The target was the HTH-type transcriptional activator hxlR from Streptococcus hyointestinalis.

Target sequence: MNADYYYVDECSVRYALSILHGKWRLPIIWELTKKDKLRFGELQNNLEGISAIALSKELKALQDLKLVVRETLPSQNNYVAYTLTSLGHQLRPAIMSLGEWGEKVRQDWTDV

Starting minibinder sequence: SSLRDEFLDLVDYLMSVIDEAEEQGNPAAAEARREVEEGAEAVEAAAPPPEKIREFAELGREVLRKLAESQ

Modelled complex:
């Protein structure tokens, strides 16, 4: 990020959206709030419609943002898993609230 | 683990190696990324035939060799 843009957006919601944009970033974090250690294939299976390459790119972006960690677990045959950082875990209440609102709206707008 | 699970693990591994190579300025990283991305997309576009996944594994081994030679 260019240092000249430290205070480009005073709206904290818009700032958060500038980080959590796209169709996959929030769903990926959501899956990791449900089960904190997931392998790449488990994430791809849980996120219907994401290609393997799209998932790889989004996970790299989330790692660069310090929201996700890719870990090799030597005690488990070099098992690779993705986990949330402490910063990533702080999003859990917000994502849970967003999901609850979305489910309520889905029911209200599709159940006529 | 299934063959599809092995394919997904391989994608994850190869992309992580390519990401590291790019960060280190390896001149082969851009072509390696293109080859792996195209190969993985081809596997996912086909009915899941074991032959396509084996071809991807061979491509992956060659990409790793080229990256090592370019350091």
């Amino acid at each position: 990020m260019n240092a000249d843009y430290y205070y480009v957006d005073e709206c904290s919601v818009r700032y958060a959206l500038s980080i959590l944009h796209g169709k996959w970033r929030l769903p990926i974090i959501w899956e990791l709030t449900k089960k904190d250690k997931l392998r790449f294939g488990e994430l791809q299976n849980n996120l219907e419609g994401i290609s393997a390459i799209a998932l790889s790119k989004e996970l790299k972006a989330l790692q660069d943002l310090k929201l996700v960690v890719r870990e090799t677990l030597p005690s488990q045959n070099n098992y690779v898993a993705y986990t949330l950082t402490s910063l990533g875990h702080q999003l859990r209440p917000a994502i849970m609230s967003l999901g609850e609102w979305g489910e309520k709206v889905r029911q209200d707008w599709t159940d006529v | 683990s299934s063959l599809r699970d092995e394919f997904l693990d391989l994608v994850d591994y190869l992309m992580s190696v390519i990401d590291e190579a790019e960060e280190q300025g390896n001149p082969a990283a851009a072509e390696a990324r293109r080859e792996v991305e195209e190969g993985a997309e081809a596997v996912e576009a086909a009915a899941p035939p074991p032959e396509k996944i084996r071809e991807f594994a061979e491509l992956g081994r060659e990409v790793l060799r080229k990256l090592a030679e370019s350091q």

All structures and binding outcomes described here were computed, not measured.

## Step 1: S16T+E23D

S16T+E23D was predicted to be affinity-neutral, and the starting design was kept. In the binder's first helix, Thr16 packed against and hydrogen-bonded to target Arg70, which serine had only grazed. The shorter Asp23 kept the salt bridge to target Lys60 while avoiding the like charge of target Asp64. These apparent gains brought no net benefit.

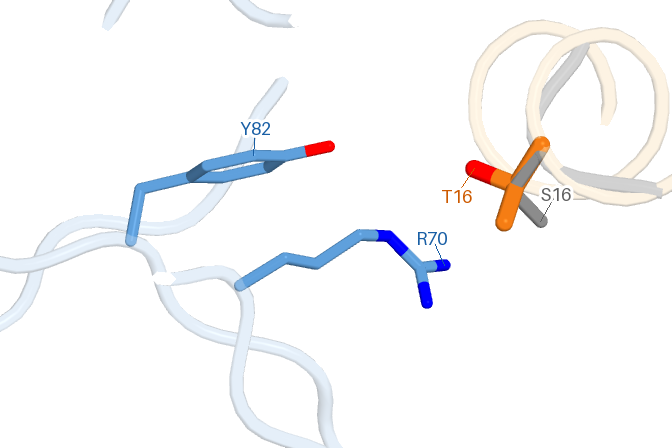
S16T near target Arg70 and Tyr82, with the old side chain gray, the new one orange and target residues blue. These views use one predicted model apiece and draw its polar contacts as dashes; the text follows the consensus of the predictions, so the two can differ.

## Step 2: D12T+D19F

The predicted affinity of D12T+D19F fell far behind that of the starting design, and no reliable complex emerged. In the first helix, binder Asp19 had rested against target Lys60, while Asp12 had packed on target Phe40 and Tyr82, hydrogen-bonded to Tyr82 and formed a salt bridge with Arg70. Threonine could not supply that charge, a plausible cause.

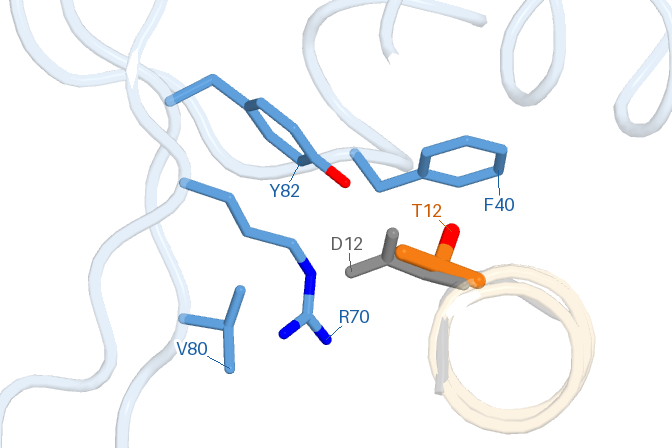
D12T on the earlier pose, with target Phe40, Arg70, Val80 and Tyr82.

## Step 3: D5Q+S16T

D5Q+S16T was expected to tighten binding and became the best design so far. Binder Gln5, in the first helix, brushed target Gly41 and Asn45, where aspartate had made no steady contact. Thr16 again packed on and hydrogen-bonded to target Arg70. Since it had also appeared in a neutral pair, its share of the gain was uncertain.

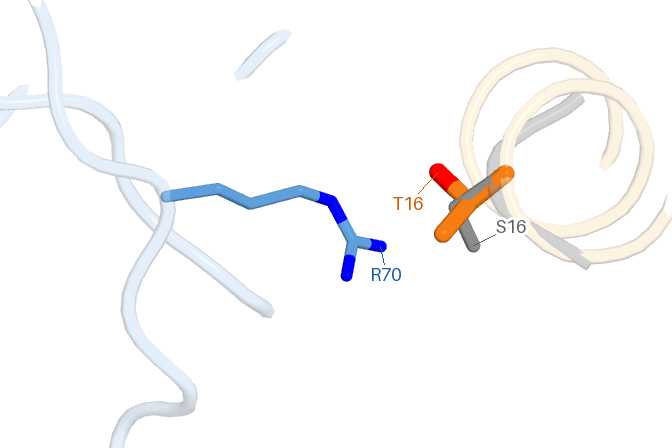
S16T beside target Arg70.

## Step 4: E37L

E37L greatly destabilized the modelled complex, leaving no dependable pose. Glu37, in the binder's second helix, had packed on target Ile53 and paired with Lys57. Leucine offered a packing surface but no charge, suggesting that the salt bridge mattered.

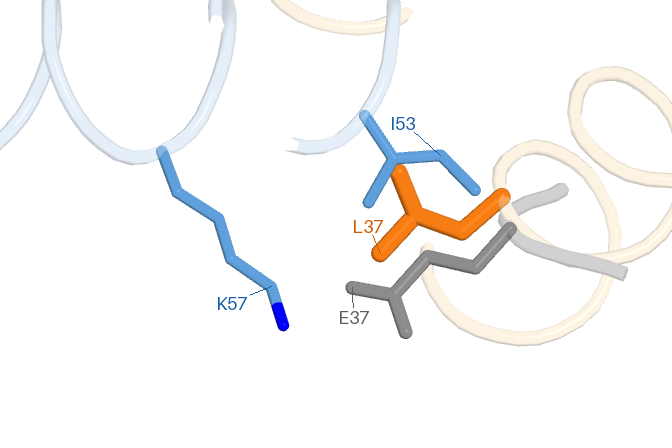
E37L with target Ile53 and Lys57.

## Step 5: R4S+L8V+E44R

R4S+L8V+E44R was a far weaker predicted binder than the best design so far, with no credible placement. In the binder's first helix, Arg4 had hydrogen-bonded to target Gln44 and Asn45, and Leu8 had covered target Phe40, Gly41 and Gln44. The binder's loop residue Glu44 had contacted target Gln44, Ser51 and Ala52. Either shortened side chain, or the reversed charge, could have been responsible.

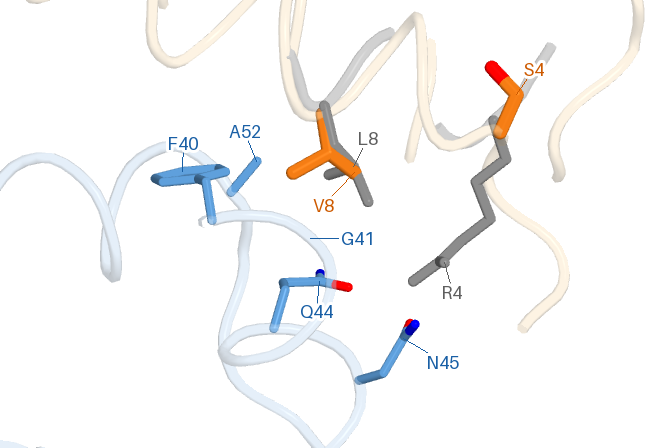
L8V and R4S on the earlier pose, with target Phe40, Gly41, Gln44, Asn45 and Ala52.

## Step 6: R4F+M15R+D19M

R4F+M15R+D19M gave a binder predicted to grip far less firmly, and its position was unresolved. Phenylalanine could not reproduce binder Arg4's hydrogen bonds, and Met19 removed an acid beside target Lys60. Arginine put a charge where first-helix Met15 had packed on target Ile53 and Ser56. Their separate effects remained unknown.

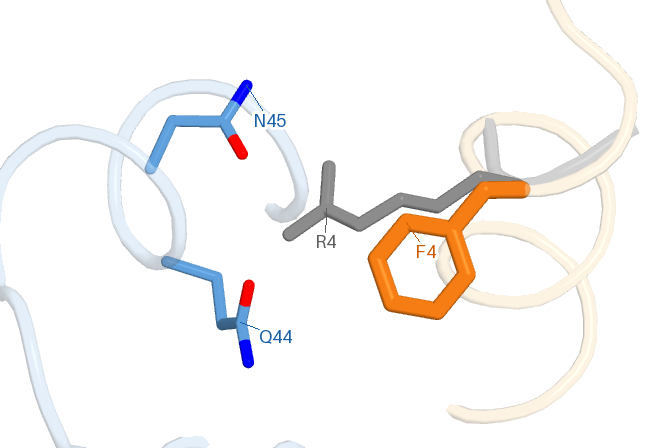
R4F on the earlier pose, with target Gln44 and Asn45.

## Step 7: V11L+V36A

V11L+V36A was classed as affinity-reducing in the prediction. First-helix Val11 had packed on target Phe40 and Ala52, whereas leucine touched Ala52 and Ile53. Binder Met15 lost target Ile53, and binder Arg4 lost its bond to target Asn45. The larger leucine may have crowded the interface, although V36A, with no steady target contact, could have altered the second helix's packing.

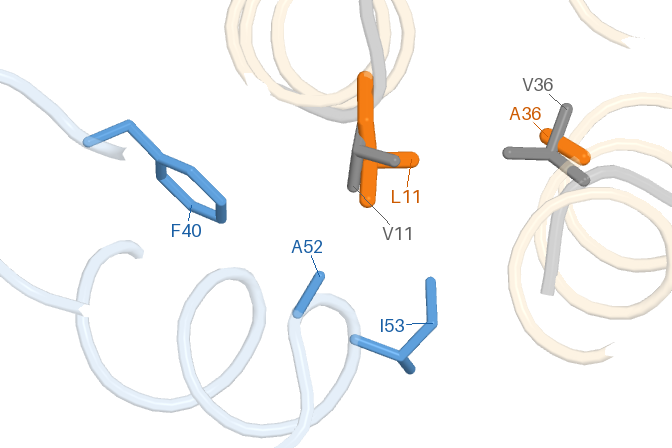
V11L and V36A with target Phe40, Ala52 and Ile53.

## Step 8: Q5M+D12P+E44I

The computed affinity of Q5M+D12P+E44I came out far behind, without a trustworthy complex. Binder Gln5 had made only glancing contacts, but isoleucine forfeited binder Glu44's hydrogen bonds to target Gln44 and the Ala52 backbone. Proline removed binder Asp12's carboxylate and, lacking a backbone NH, may also have distorted the helix.

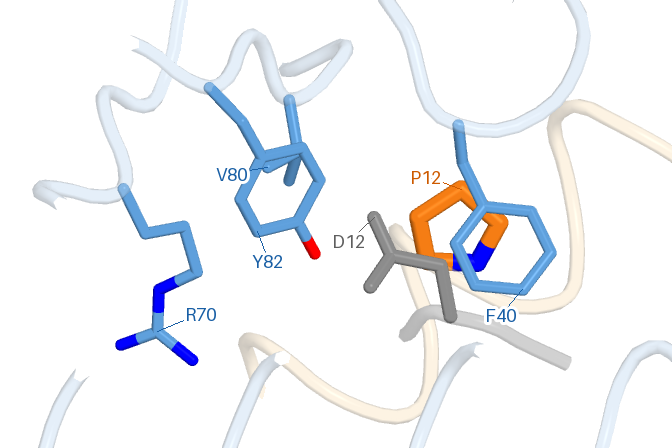
D12P with target Phe40, Arg70, Val80 and Tyr82.

## Step 9: D19F

In the model, D19F left binding about as tight as before, and it was not kept. Binder Phe19 extended the packing from target Lys60 to Ser56, but binder Arg33 now lay near target Lys57, a repulsion that may have offset the gain. This tolerance pointed to D12T as the likelier problem in step 2.

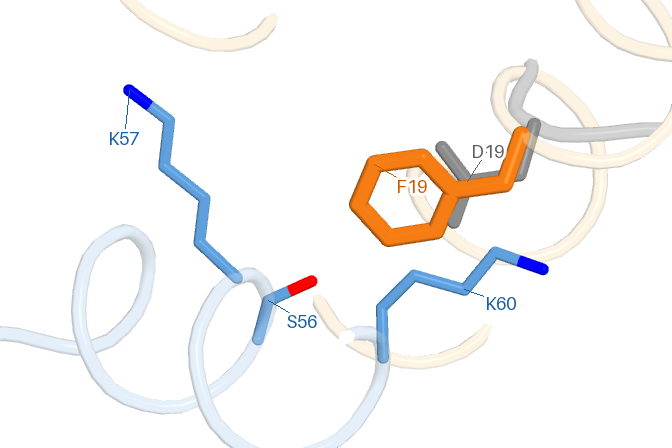
D19F with target Ser56, Lys57 and Lys60.

## Step 10: D9S+D12A+E37S

D9S+D12A+E37S destabilized the predicted complex. First-helix Ser9 grazed target Arg39 and Asn78, where aspartate had lacked steady contacts in the best design so far. Binder Ala12 packed on target Phe40 and Val80, and binder Ser37 on target Ile53, but both salt bridges vanished. Binder Met15 lost its packing, and Glu23 its bridge to target Lys60. New contacts, from binder Asp19 to target Arg70 and binder Tyr13 to target Asn78, apparently fell short of compensating.

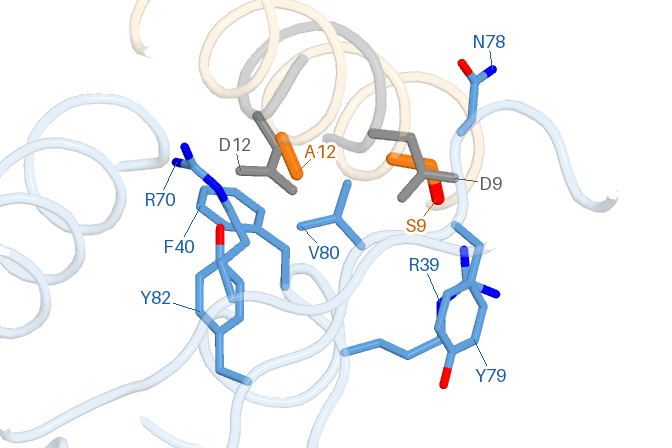
D12A and D9S with target Arg39, Phe40, Arg70, Asn78, Val80 and Tyr82.

## Step 11: D19F+E41N

D19F+E41N was about level with the best design so far in predicted binding and was set aside. Binder Phe19 behaved as in step 9. Second-helix Asn41 skimmed target Ser51 and Ile53, where glutamate had no steady contact, seemingly too lightly to matter.

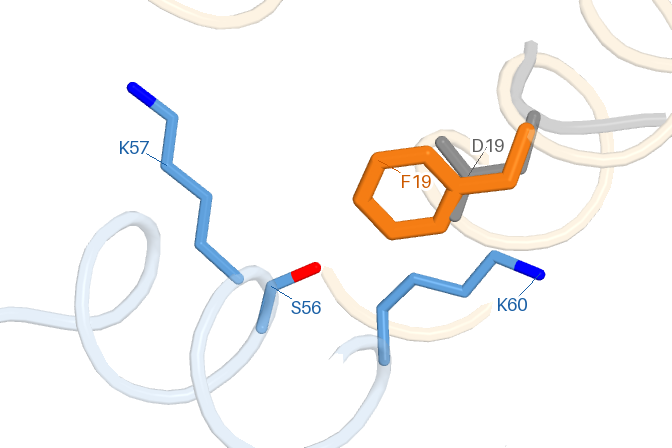
D19F beside target Ser56, Lys57 and Lys60.

## Step 12: V11I+D12I+E44V

V11I+D12I+E44V yielded a much looser predicted grip and no convincing pose. It enlarged binder Val11 beside target Phe40 and Ala52, and replaced two hydrogen-bonding acids with hydrocarbon. Losing binder Asp12 fitted the earlier pattern, but no single substitution could be blamed.

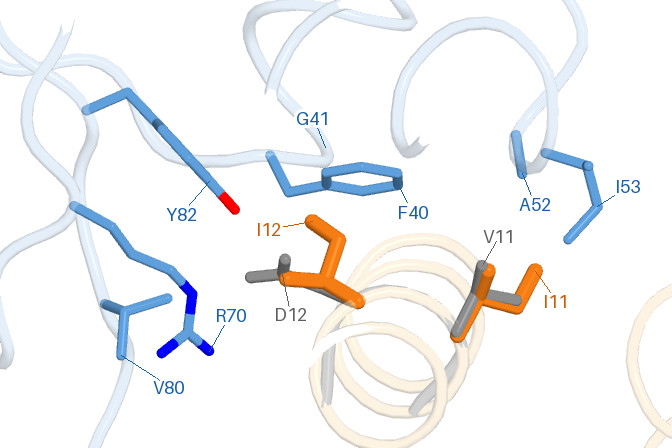
D12I and V11I on the earlier pose, with target Phe40, Ala52, Arg70 and Tyr82.

## Step 13: E44D

E44D was predicted to be affinity-enhancing and became the best design so far. Binder Glu44 had packed on target Ser51 and Ala52 and hydrogen-bonded to target Gln44 and the Ala52 backbone. The shorter aspartate kept the charge but made no steady contact here, so the contacts did not explain the gain.

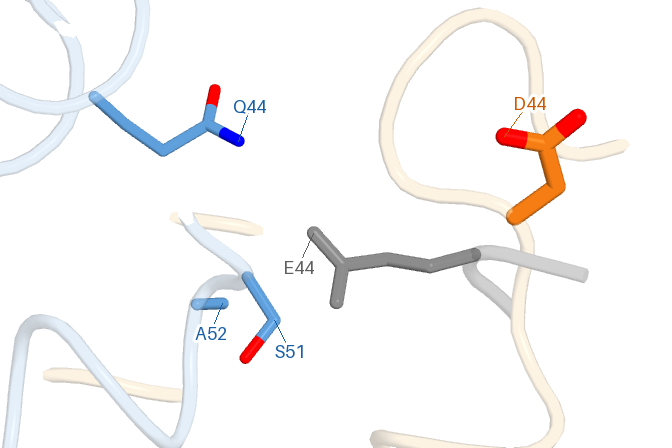
E44D with target Gln44, Ser51 and Ala52.

## Step 14: V11I+E37K

The modelled affinity of V11I+E37K trailed the best design so far by a wide margin. Binder Ile11 kept target Ala52 but lost Phe40, and binder Met15 lost target Ile53, echoing step 7. Binder Lys37 still packed on target Ile53 but could not pair with Lys57. Both extra bulk and charge reversal were plausible causes.

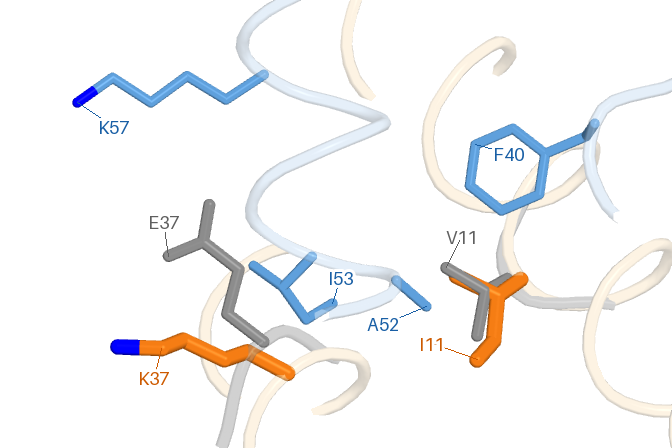
V11I and E37K with target Phe40, Ala52, Ile53 and Lys57.

## Step 15: D12L+D19F+E41N

D12L+D19F+E41N was expected to bind far less tightly. Binder Leu12 packed on target Phe40 and Val80 but abandoned Arg70 and Tyr82. Binder Leu8 lost target Gly41, and binder Val11 lost target Phe40. Phe19 lay against target Ser56, Lys57 and Lys60, and Asn41 remained peripheral. That pair had been neutral before E44D, which implicated D12L.

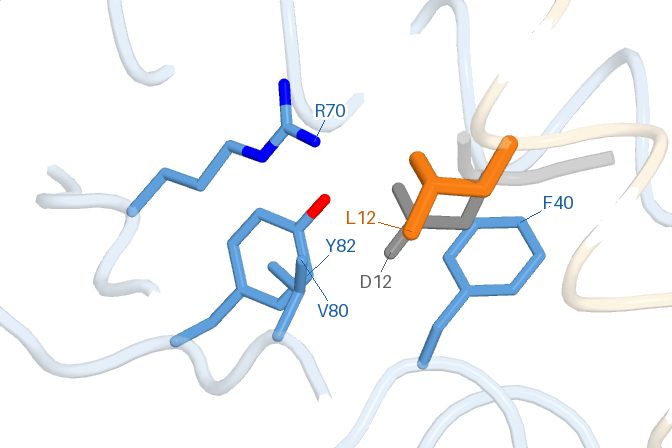
D12L with target Phe40, Arg70, Val80 and Tyr82.

## Step 16: L8E

L8E severely destabilized the computed complex. Of leucine's target partners, Phe40, Gly41 and Gln44, glutamate retained only Gly41. Binder Val11 also lost target Phe40, and binder Arg4 its bond to target Gln44. A carboxylate, costly to strip of water, probably suited this aromatic patch poorly.

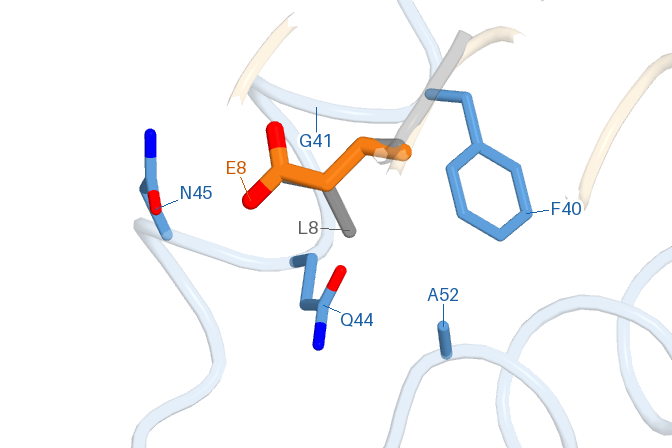
L8E with target Phe40, Gly41, Gln44, Asn45 and Ala52.

## Step 17: R4K+Q5E+D19F

R4K+Q5E+D19F was a stronger predicted binder and became the best design so far. Binder Lys4 only brushed target Gln44, giving up arginine's hydrogen bonds, and Glu5 lost glutamine's faint contacts with target Arg39 and Gly41. Phe19 packed on target Ser56 and Lys60, again with binder Arg33 near target Lys57. D19F alone had been neutral, so the gain had no clear explanation in the contacts.

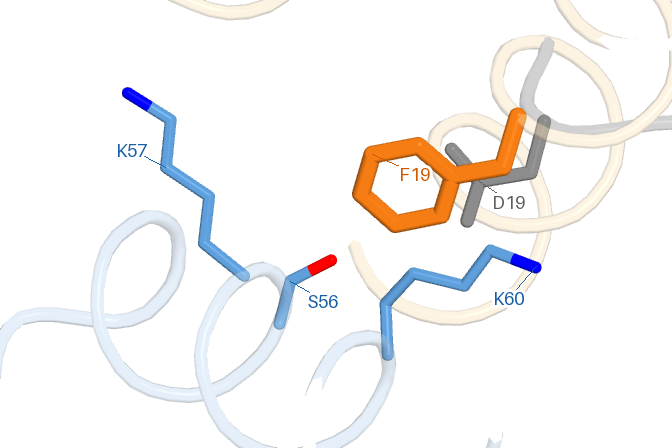
D19F near target Ser56, Lys57 and Lys60.

## Step 18: K4E+D9A+F19Y

K4E+D9A+F19Y was predicted to hold the target far less firmly, with no reliable pose. It reversed the charge of binder Lys4, removed the salt bridge that binder Asp9 now made with target Arg39, and added a hydroxyl to the ring beside target Ser56 and Lys60. These costs could not be separated.

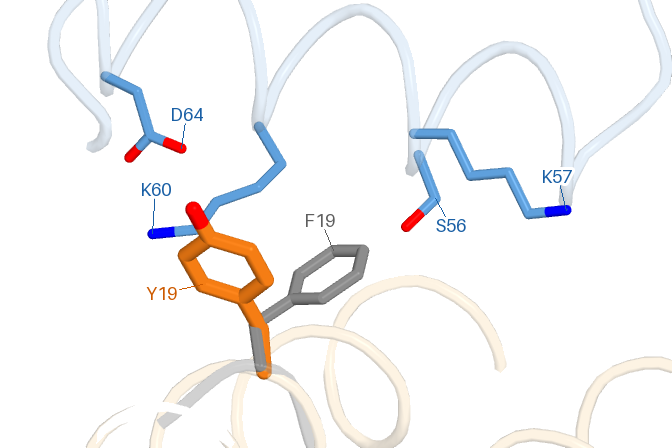
F19Y on the earlier pose, with target Ser56, Lys57, Lys60 and Asp64.

## What the predictions favored

The best design overall came from step 17. It carried R4K+D5E+S16T+D19F+E44D and was predicted to bind far better than the start.

Final sequence: SSLKEEFLDLVDYLMTVIFEAEEQGNPAAAEARREVEEGAEAVDAAAPPPEKIREFAELGREVLRKLAESQ

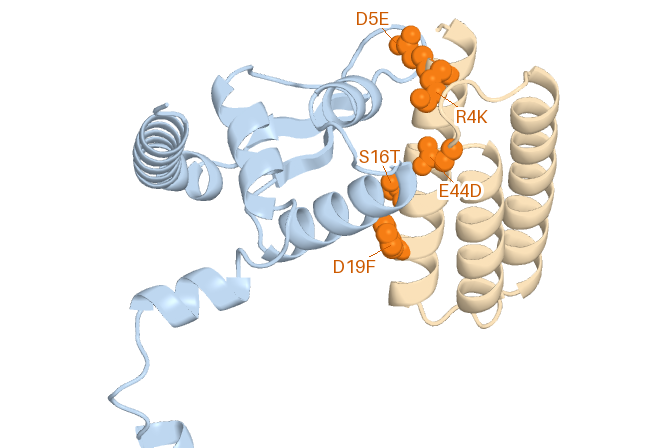
The final complex, with the target pale blue, the binder pale orange and substituted side chains as orange spheres.

The predictions favored a hydrophobic strip on the binder's first helix: Leu8 against target Phe40, a compact Val11 against target Ala52, and Met15 against target Ile53 and Ser56. Around it, acids met the target's basic residues, chiefly binder Asp12 with target Arg70 and Tyr82, and binder Glu37 with target Lys57. Every variant replacing either acid fared worse. Binder Asp9 and Glu23 added bridges to target Arg39 and Lys60.

The final model also had binder Thr16 on target Arg70, Phe19 on target Ser56 and Lys60, Ala40 on target Ile53, and Asp44 bonded to the target's Ala52 backbone. Among the retained substitutions, only E44D was shown to help alone.

The predictions argued against an acid at binder position 8 and against removing the acids at 12 or 37. Less certainly, since other substitutions came with them, they disfavored extra bulk at 11, arginine at 15, and basic or hydrophobic residues at 44.